# Designing a minibinder for a Bradyrhizobium DUF1488 domain-containing protein

The target is a DUF1488 domain-containing protein from Bradyrhizobium.

Target sequence: MALEQACFTSFEYDRMIVRFSMRDGAKVIPCAISTSAMDELEGAGRAASSEREAQFMRLRARVEARAAVKYMAGEFEGVPAGIILRSIDFRKPK

Starting binder: NEDSLDGVERDLDVLLEVVRKARAQGPRYKPSVAEYKDLDKRFDRVIRVLAREQGISERDLVDQAAATIGEEESSFEALRRLYREIRGLNQ

Co-folded model of the target and the binder:
Amino acid sequence: MALEQACFTSFEYDRMIVRFSMRDGAKVIPCAISTSAMDELEGAGRAASSEREAQFMRLRARVEARAAVKYMAGEFEGVPAGIILRSIDFRKPK
Amino acid sequence: NEDSLDGVERDLDVLLEVVRKARAQGPRYKPSVAEYKDLDKRFDRVIRVLAREQGISERDLVDQAAATIGEEESSFEALRRLYREIRGLNQ
């Protein structure tokens, strides 16, 4: 019923994103989160690029929750269509 | 002065060589920890200078440069395009 099971796919250094997948039942949804969003969630400066997988795993539950909200709202982007999380997605609305 | 637009150009040249290697070697290309440290220093300088020039936060600039799923242009290519616009070289 809900988007779940965030699974790390890759850190794409030249794109400044971590790719991961999530599942809606049997359906696999491609996702990404910017390195900026992950750094903002942890509240420190920019993490070392060698630590991006570990950083993602520490943040996994929060990343899952936010991706699920965008998924239920139909907020897809990219090709193939997927869920992209950026810093703005974790900030309070003005 | 490495916090200048001339310093940014040199840093971008190094970062873009990484893009070339990644495209040529595919999934086998994995920078070492030491290589990442150098690249992170260069990237940090590029972001610091260009965000200042644009009057936006560094995190917002990184988000703007972050490539979406399926997009061919890398973040470093997007940042070079921005650099060239600031220098008036985008012709």

Every structure and every effect on binding described here is predicted by computation, not measured.

## Helix 2 and its neighbours on the target

The first variant combines Y36Q, D44E and I47W in the binder's helix 2. Y36 lies against target F11, Y13, S49 and S50, while D44 and I47 both meet target R46, D44 through a salt bridge. The result is a large predicted loss, with no reliable placement of the binder. Removing the aromatic ring at 36 is a plausible cause, but the three swaps cannot be separated.

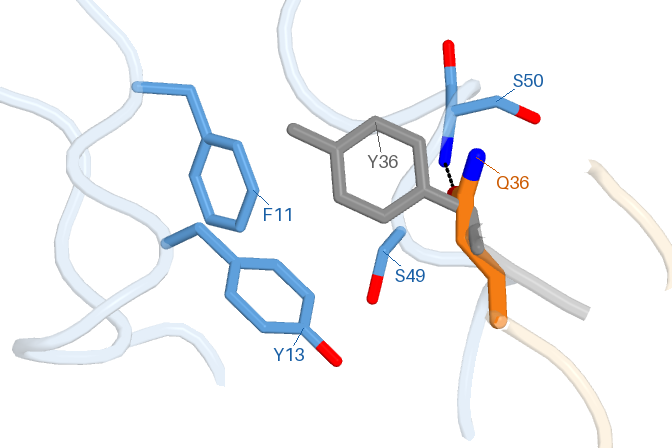
Binder swap Y36Q beside target F11, Y13, S49 and S50, with the old side chain gray, the new one orange and target residues blue. In every panel, a dashed line is a polar contact in that particular model; the discussion ignores those that don't recur across predictions.

F43I replaces a helix 2 phenylalanine that rests on target M16. The modelled interface improves, and this variant becomes the baseline. I43 still meets M16, and binder V62 now reaches it too, although binder I47 leaves target R46. A smaller hydrophobic side chain may let helices 2 and 3 settle around the methionine together.

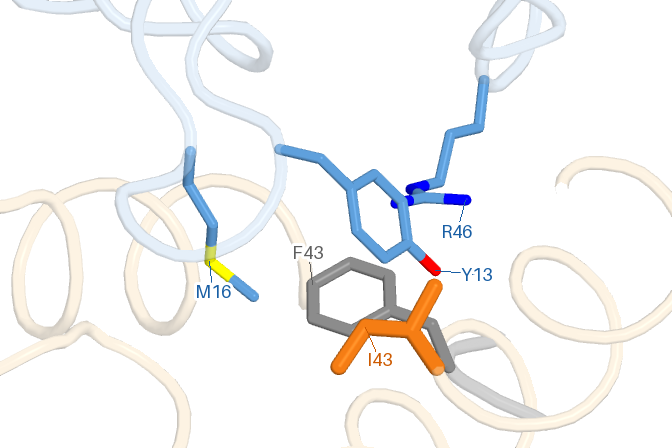
Binder swap F43I with target Y13, M16 and R46.

D38T and Q54L change two helix 2 residues that make no lasting contact with the target. Together they bring a predicted gain, and both join the baseline. Neither new side chain engages the target, though binder P31 now meets target Y13. Any benefit is probably indirect, and the contacts do not explain it.

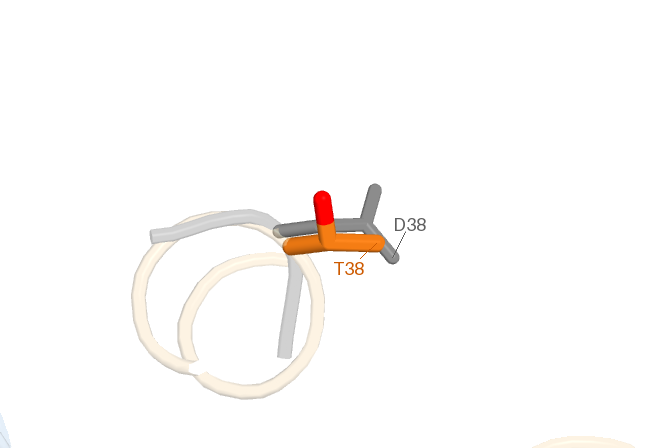
Binder swap D38T, with no target residue near enough to draw.

## Contacts around target S36 and R15

Next come I47T, R59I and E72P. In the baseline, binder I47 touches target M16, and the backbone of loop residue E72 hydrogen-bonds to target R15. R59, in helix 3, forms a salt bridge with target E40 and hydrogen-bonds to the backbone of target D39 and A44. The modelled interface deteriorates. T47 gains a hydrogen bond to R46, but P72 only grazes R15, and I59 loses the salt bridge and the bonds to D39 and A44. Stripping an arginine from this acidic patch is a likely cost, though the proline may contribute.

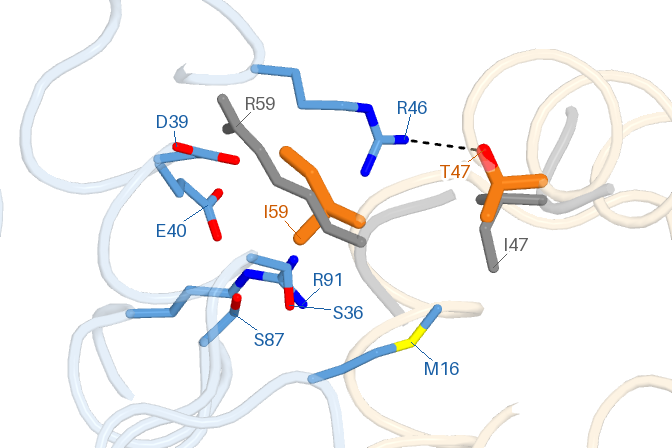
Binder swaps R59I and I47T near target M16, S36, D39, E40 and R46.

E72A and E73K remove two acids from the binder's loop, where E72 bonds to target R15 through its backbone and E73 just brushes it. Predicted binding is essentially unchanged, so the baseline stays. A72 has no consistent contact, and K73 remains marginal. Neither glutamate appears essential.

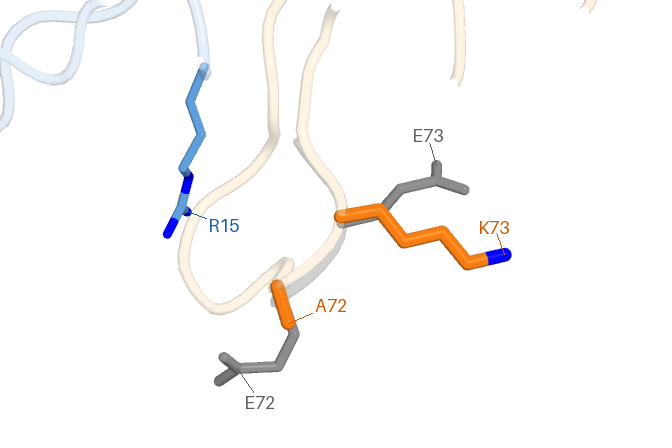
Binder swaps E73K and E72A beside target R15.

Y36W, D63S and E71D alter three separate regions. Binder Y36 covers the target patch at F11 and Y13, D63 in helix 3 hydrogen-bonds to target S34, S36 and S87, and the backbone of E71 bonds to target R15. A large predicted loss follows. W36 and D71 keep their predecessors' contacts, whereas S63 hardly reaches the serines and binder R59 loses target S36. This points to position 63, where serine probably cannot match a carboxylate's reach, without clearing the other swaps.

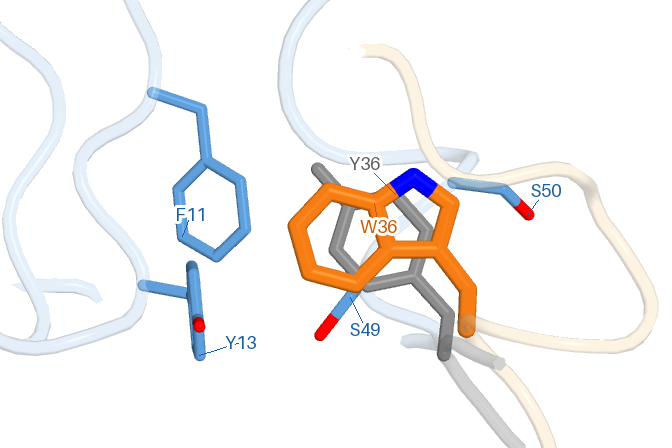
Binder swap Y36W with target F11, Y13, S49 and S50.

Another variant pairs V19N with S75V. V19, in helix 1, leans on target D14. S75, in helix 4, makes a backbone-to-backbone hydrogen bond with D14 and bonds its side chain to the backbone of target R15. The modelled interface deteriorates sharply. N19 still touches D14 and V75 keeps the backbone pairing, but the bond to R15 is gone. Valine has no hydroxyl to offer, which may account for part of the loss.

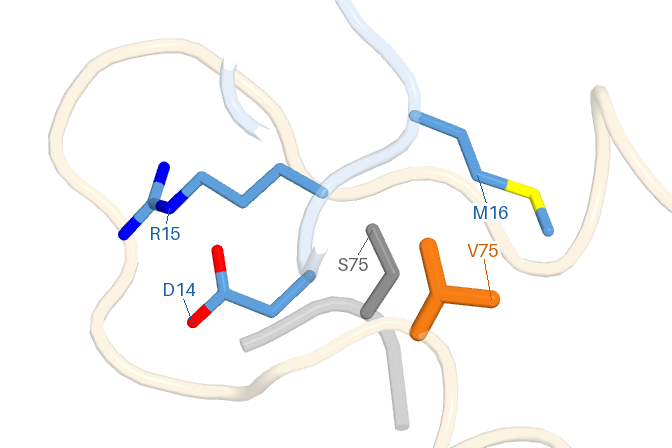
Binder swap S75V against target D14, R15 and M16.

## Target S49, the serine cluster and the D14–M16 stretch

D40N turns a helix 2 acid into its amide. Binder D40 hydrogen-bonds to both the side chain and the backbone of target S49. This one swap produces a large predicted loss. N40 bonds to target Y13 instead, and binder Y36 comes away from target F11 and S50. The two residues are nearly the same size, so the site seems to need a charged group whose oxygens can both accept hydrogen bonds.

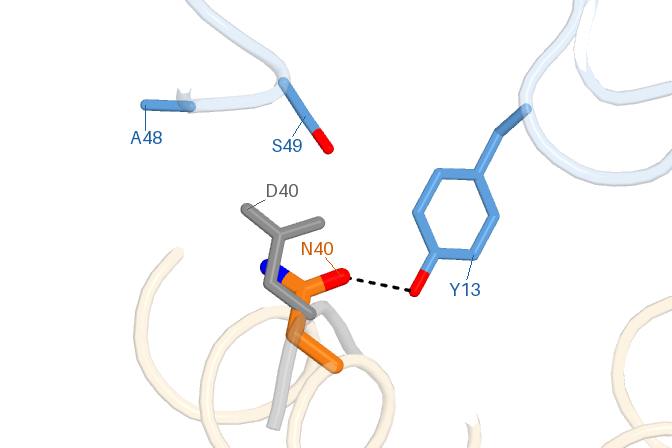
Binder swap D40N among target Y13, A48 and S49.

I69Q is tried with S75H. Binder loop residue I69 nestles among target P30, C31, P80 and I84 and pairs its backbone with target V79, while S75 bonds to target D14 and R15. Predicted binding falls steeply. The binder shifts position, Q69 leaves the pocket, and H75 loses the bond to R15. A polar amide probably suits that hydrophobic pocket poorly, though either swap could drive the movement.

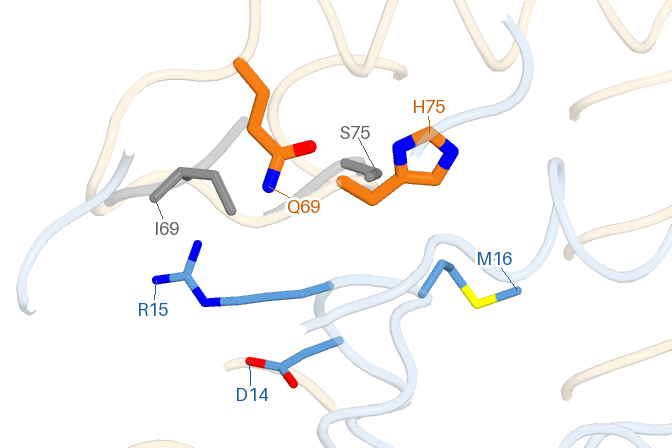
Binder swaps I69Q and S75H near target D14, R15 and M16, with the old binder laid onto the new pose.

V18F, I43A and D63E come together. Binder V18 skims target Y13, I43 now only lightly touches target M16 and R46, and D63 bonds to target S34, S36 and S87. The outcome is a predicted loss. F18 rests against Y13, A43 no longer reaches M16, and E63 keeps bonds to S34 and S87 but drops those to S36 and the S87 backbone. Glutamate may be too long for the site, or alanine too small to fill position 43.

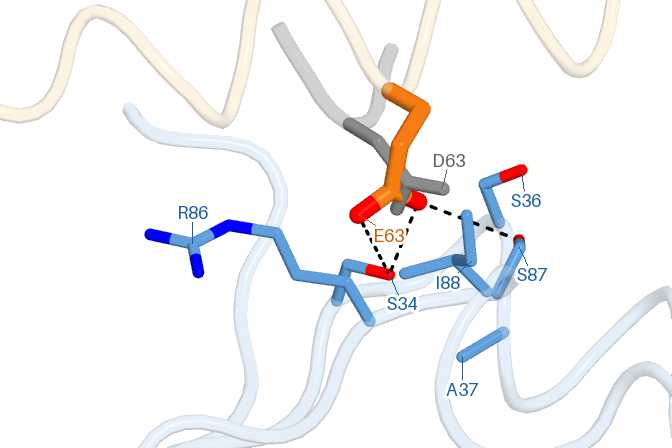
Binder swap D63E with target S34, S36, R86 and S87.

S75A removes only the hydroxyl that bonds to the backbone of target R15. The modelled interface deteriorates. Binder A75 retains the backbone pairing with target D14 and still sits against R15 and M16, but the side-chain bond disappears. Since alanine adds no bulk, the hydroxyl itself appears to matter.

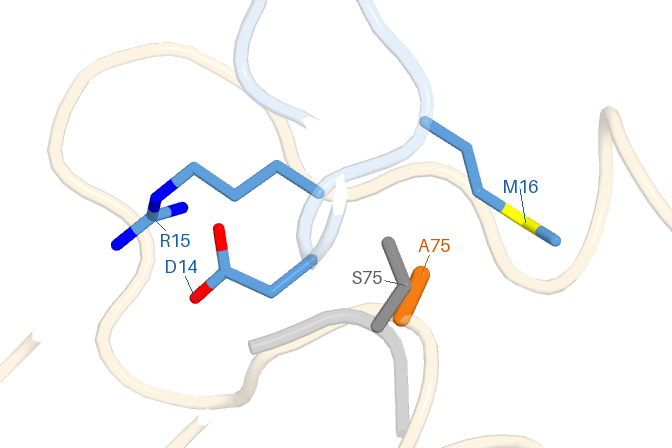
Binder swap S75A beside target D14, R15 and M16.

## Target Y13, R46 and the binder's loop

A22G, L39I and Q64L fall in binder helices 1, 2 and 3, respectively. A22 grazes target Y13, L39 lies against it, and Q64 has no regular partner on the target. This variant shows a predicted gain, and all three swaps enter the baseline. I39 keeps the Y13 contact, while G22 and L64 make no persistent contact. A subtle change in packing is possible, but the contacts reveal no cause and no single swap can take the credit.

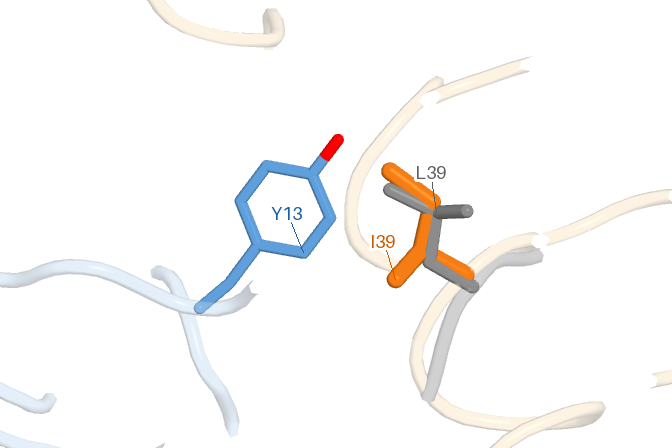
Binder swap L39I next to target Y13.

D40N returns alongside D63L and E72Y. Binder D40 holds target S49, D63 holds target S34, S36 and S87, and the backbone of E72 bonds to target R15. The predicted loss is large, and no dependable pose emerges. D40N was already costly alone, and leucine at 63 cannot hydrogen-bond through its side chain, so two polar anchors are probably lost at once.

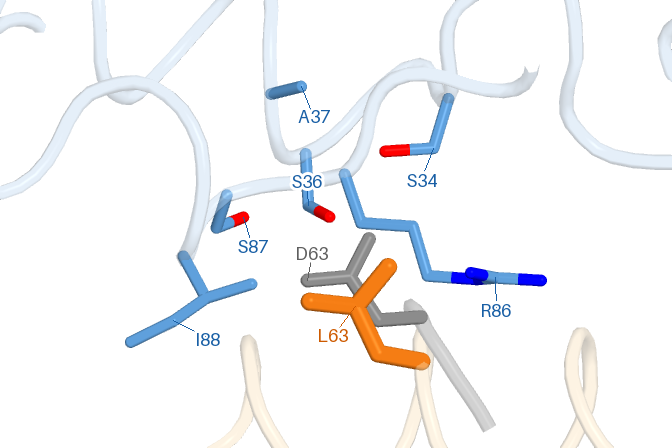
Binder swap D63L near target S34, S36, R86 and S87, with the variant laid onto the earlier design's pose.

I69R, S75E and F76R introduce charges into the binder's loop and helix 4. I69 fills the pocket by target P30 and I84, S75 bonds to target D14 and R15, and F76 lies against target Y13, D14 and M16. The modelled interface deteriorates severely. R69 moves out to target G78, and E75 and R76 keep only glancing contacts. These close-fitting sites seem ill suited to long charged side chains, though each swap's share is unknown.

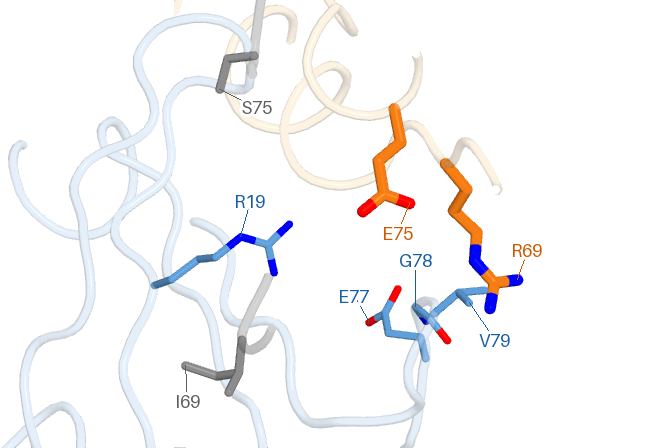
Binder swaps I69R and S75E with target R19, E77, G78 and V79, the old binder laid onto the new pose.

D40R reverses the charge facing target S49, and A67T enlarges a binder loop residue whose backbone pairs with target R15. Together they give a large predicted loss. T67 keeps that pairing and adds a hydrogen bond to R15. R40 abandons S49 for the backbone of target R46 and A47, bringing its positive charge close to that of R46. As with asparagine, losing the S49 bonds is the likely problem, perhaps compounded here by repulsion.

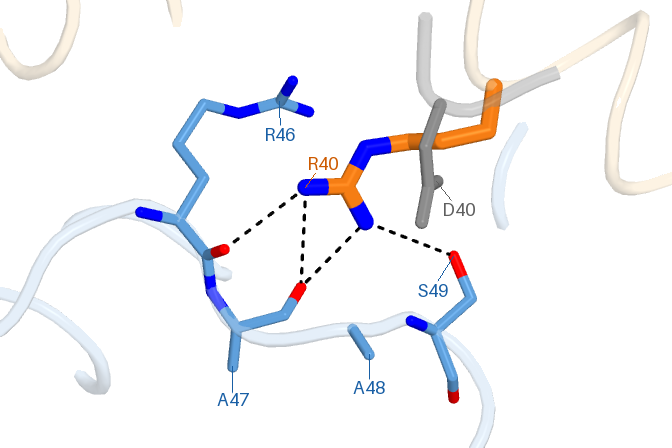
Binder swap D40R among target R46, A47, A48 and S49.

D44W and I47T change two helix 2 residues that lie against target R46, with D44 also forming a salt bridge to it. The modelled interface holds about level, and the baseline is kept. W44 rests against the arginine and T47 hydrogen-bonds to it. Either the salt bridge is dispensable or these contacts compensate for it. The result also suggests that I47T was not the main liability in its earlier combination.

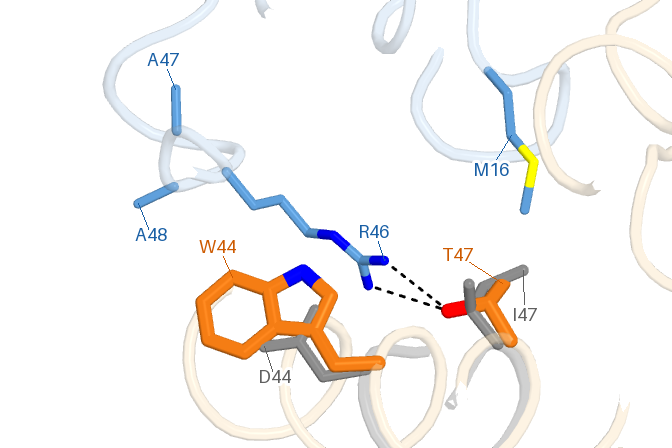
Binder swaps D44W and I47T with target M16, R46, A47 and A48.

E72Q is combined with S75F. Binder E72 bonds through its backbone to target R15, and S75 bonds to both target D14 and R15. Predicted binding drops sharply. Q72 loses its contact, F75 keeps the D14 pairing without the bond to R15, and binder R59 separates from target S36. Because position 72 tolerated alanine earlier, suspicion falls on F75, which lacks the hydroxyl and may crowd the site.

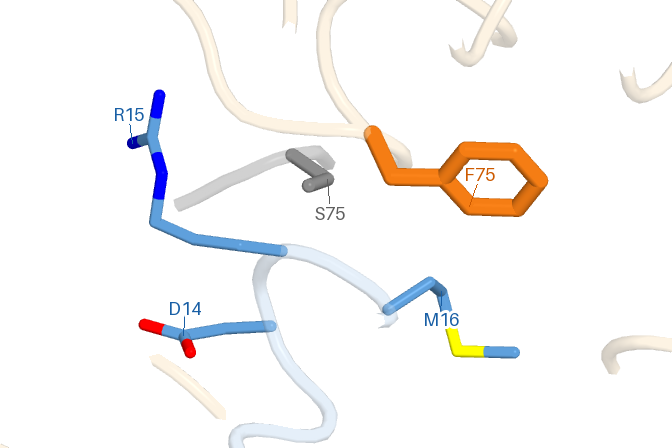
Binder swap S75F against target D14, R15 and M16.

## What the target asks of a binder

The best design carries A22G, D38T, L39I, F43I, Q54L and Q64L. It shows a large predicted gain over the start, and its interface is modelled with confidence.

Final binder: NEDSLDGVERDLDVLLEVVRKGRAQGPRYKPSVAEYKTIDKRIDRVIRVLARELGISERDLVDLAAATIGEEESSFEALRRLYREIRGLNQ

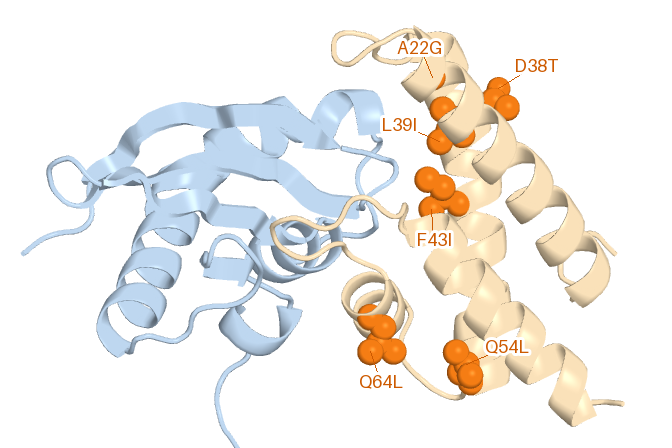
The final complex, with the target pale blue, the binder pale orange and side chains that differ from the start shown as orange spheres.

The predictions favor short polar side chains at three binder positions: aspartate at 40 for target S49, serine at 75 for the backbone of target R15, and aspartate at 63 for target S34, S36 and S87. Single swaps support the first two, while the case for D63 rests on combined variants.

Around these anchors, they favor isoleucine over phenylalanine at binder position 43, near target M16. Combined variants also argue for keeping binder I69 in the pocket by target P30 and I84, Y36 and F76 against target Y13, and R59 facing target E40. Binder positions 44, 47, 72 and 73 look more forgiving, at least for the pairs of swaps that left the prediction level.

The changes to avoid are neutralizing or reversing the charge at binder position 40, removing the hydroxyl at 75, changing the length or chemistry of 63, and putting polar or charged side chains at 69.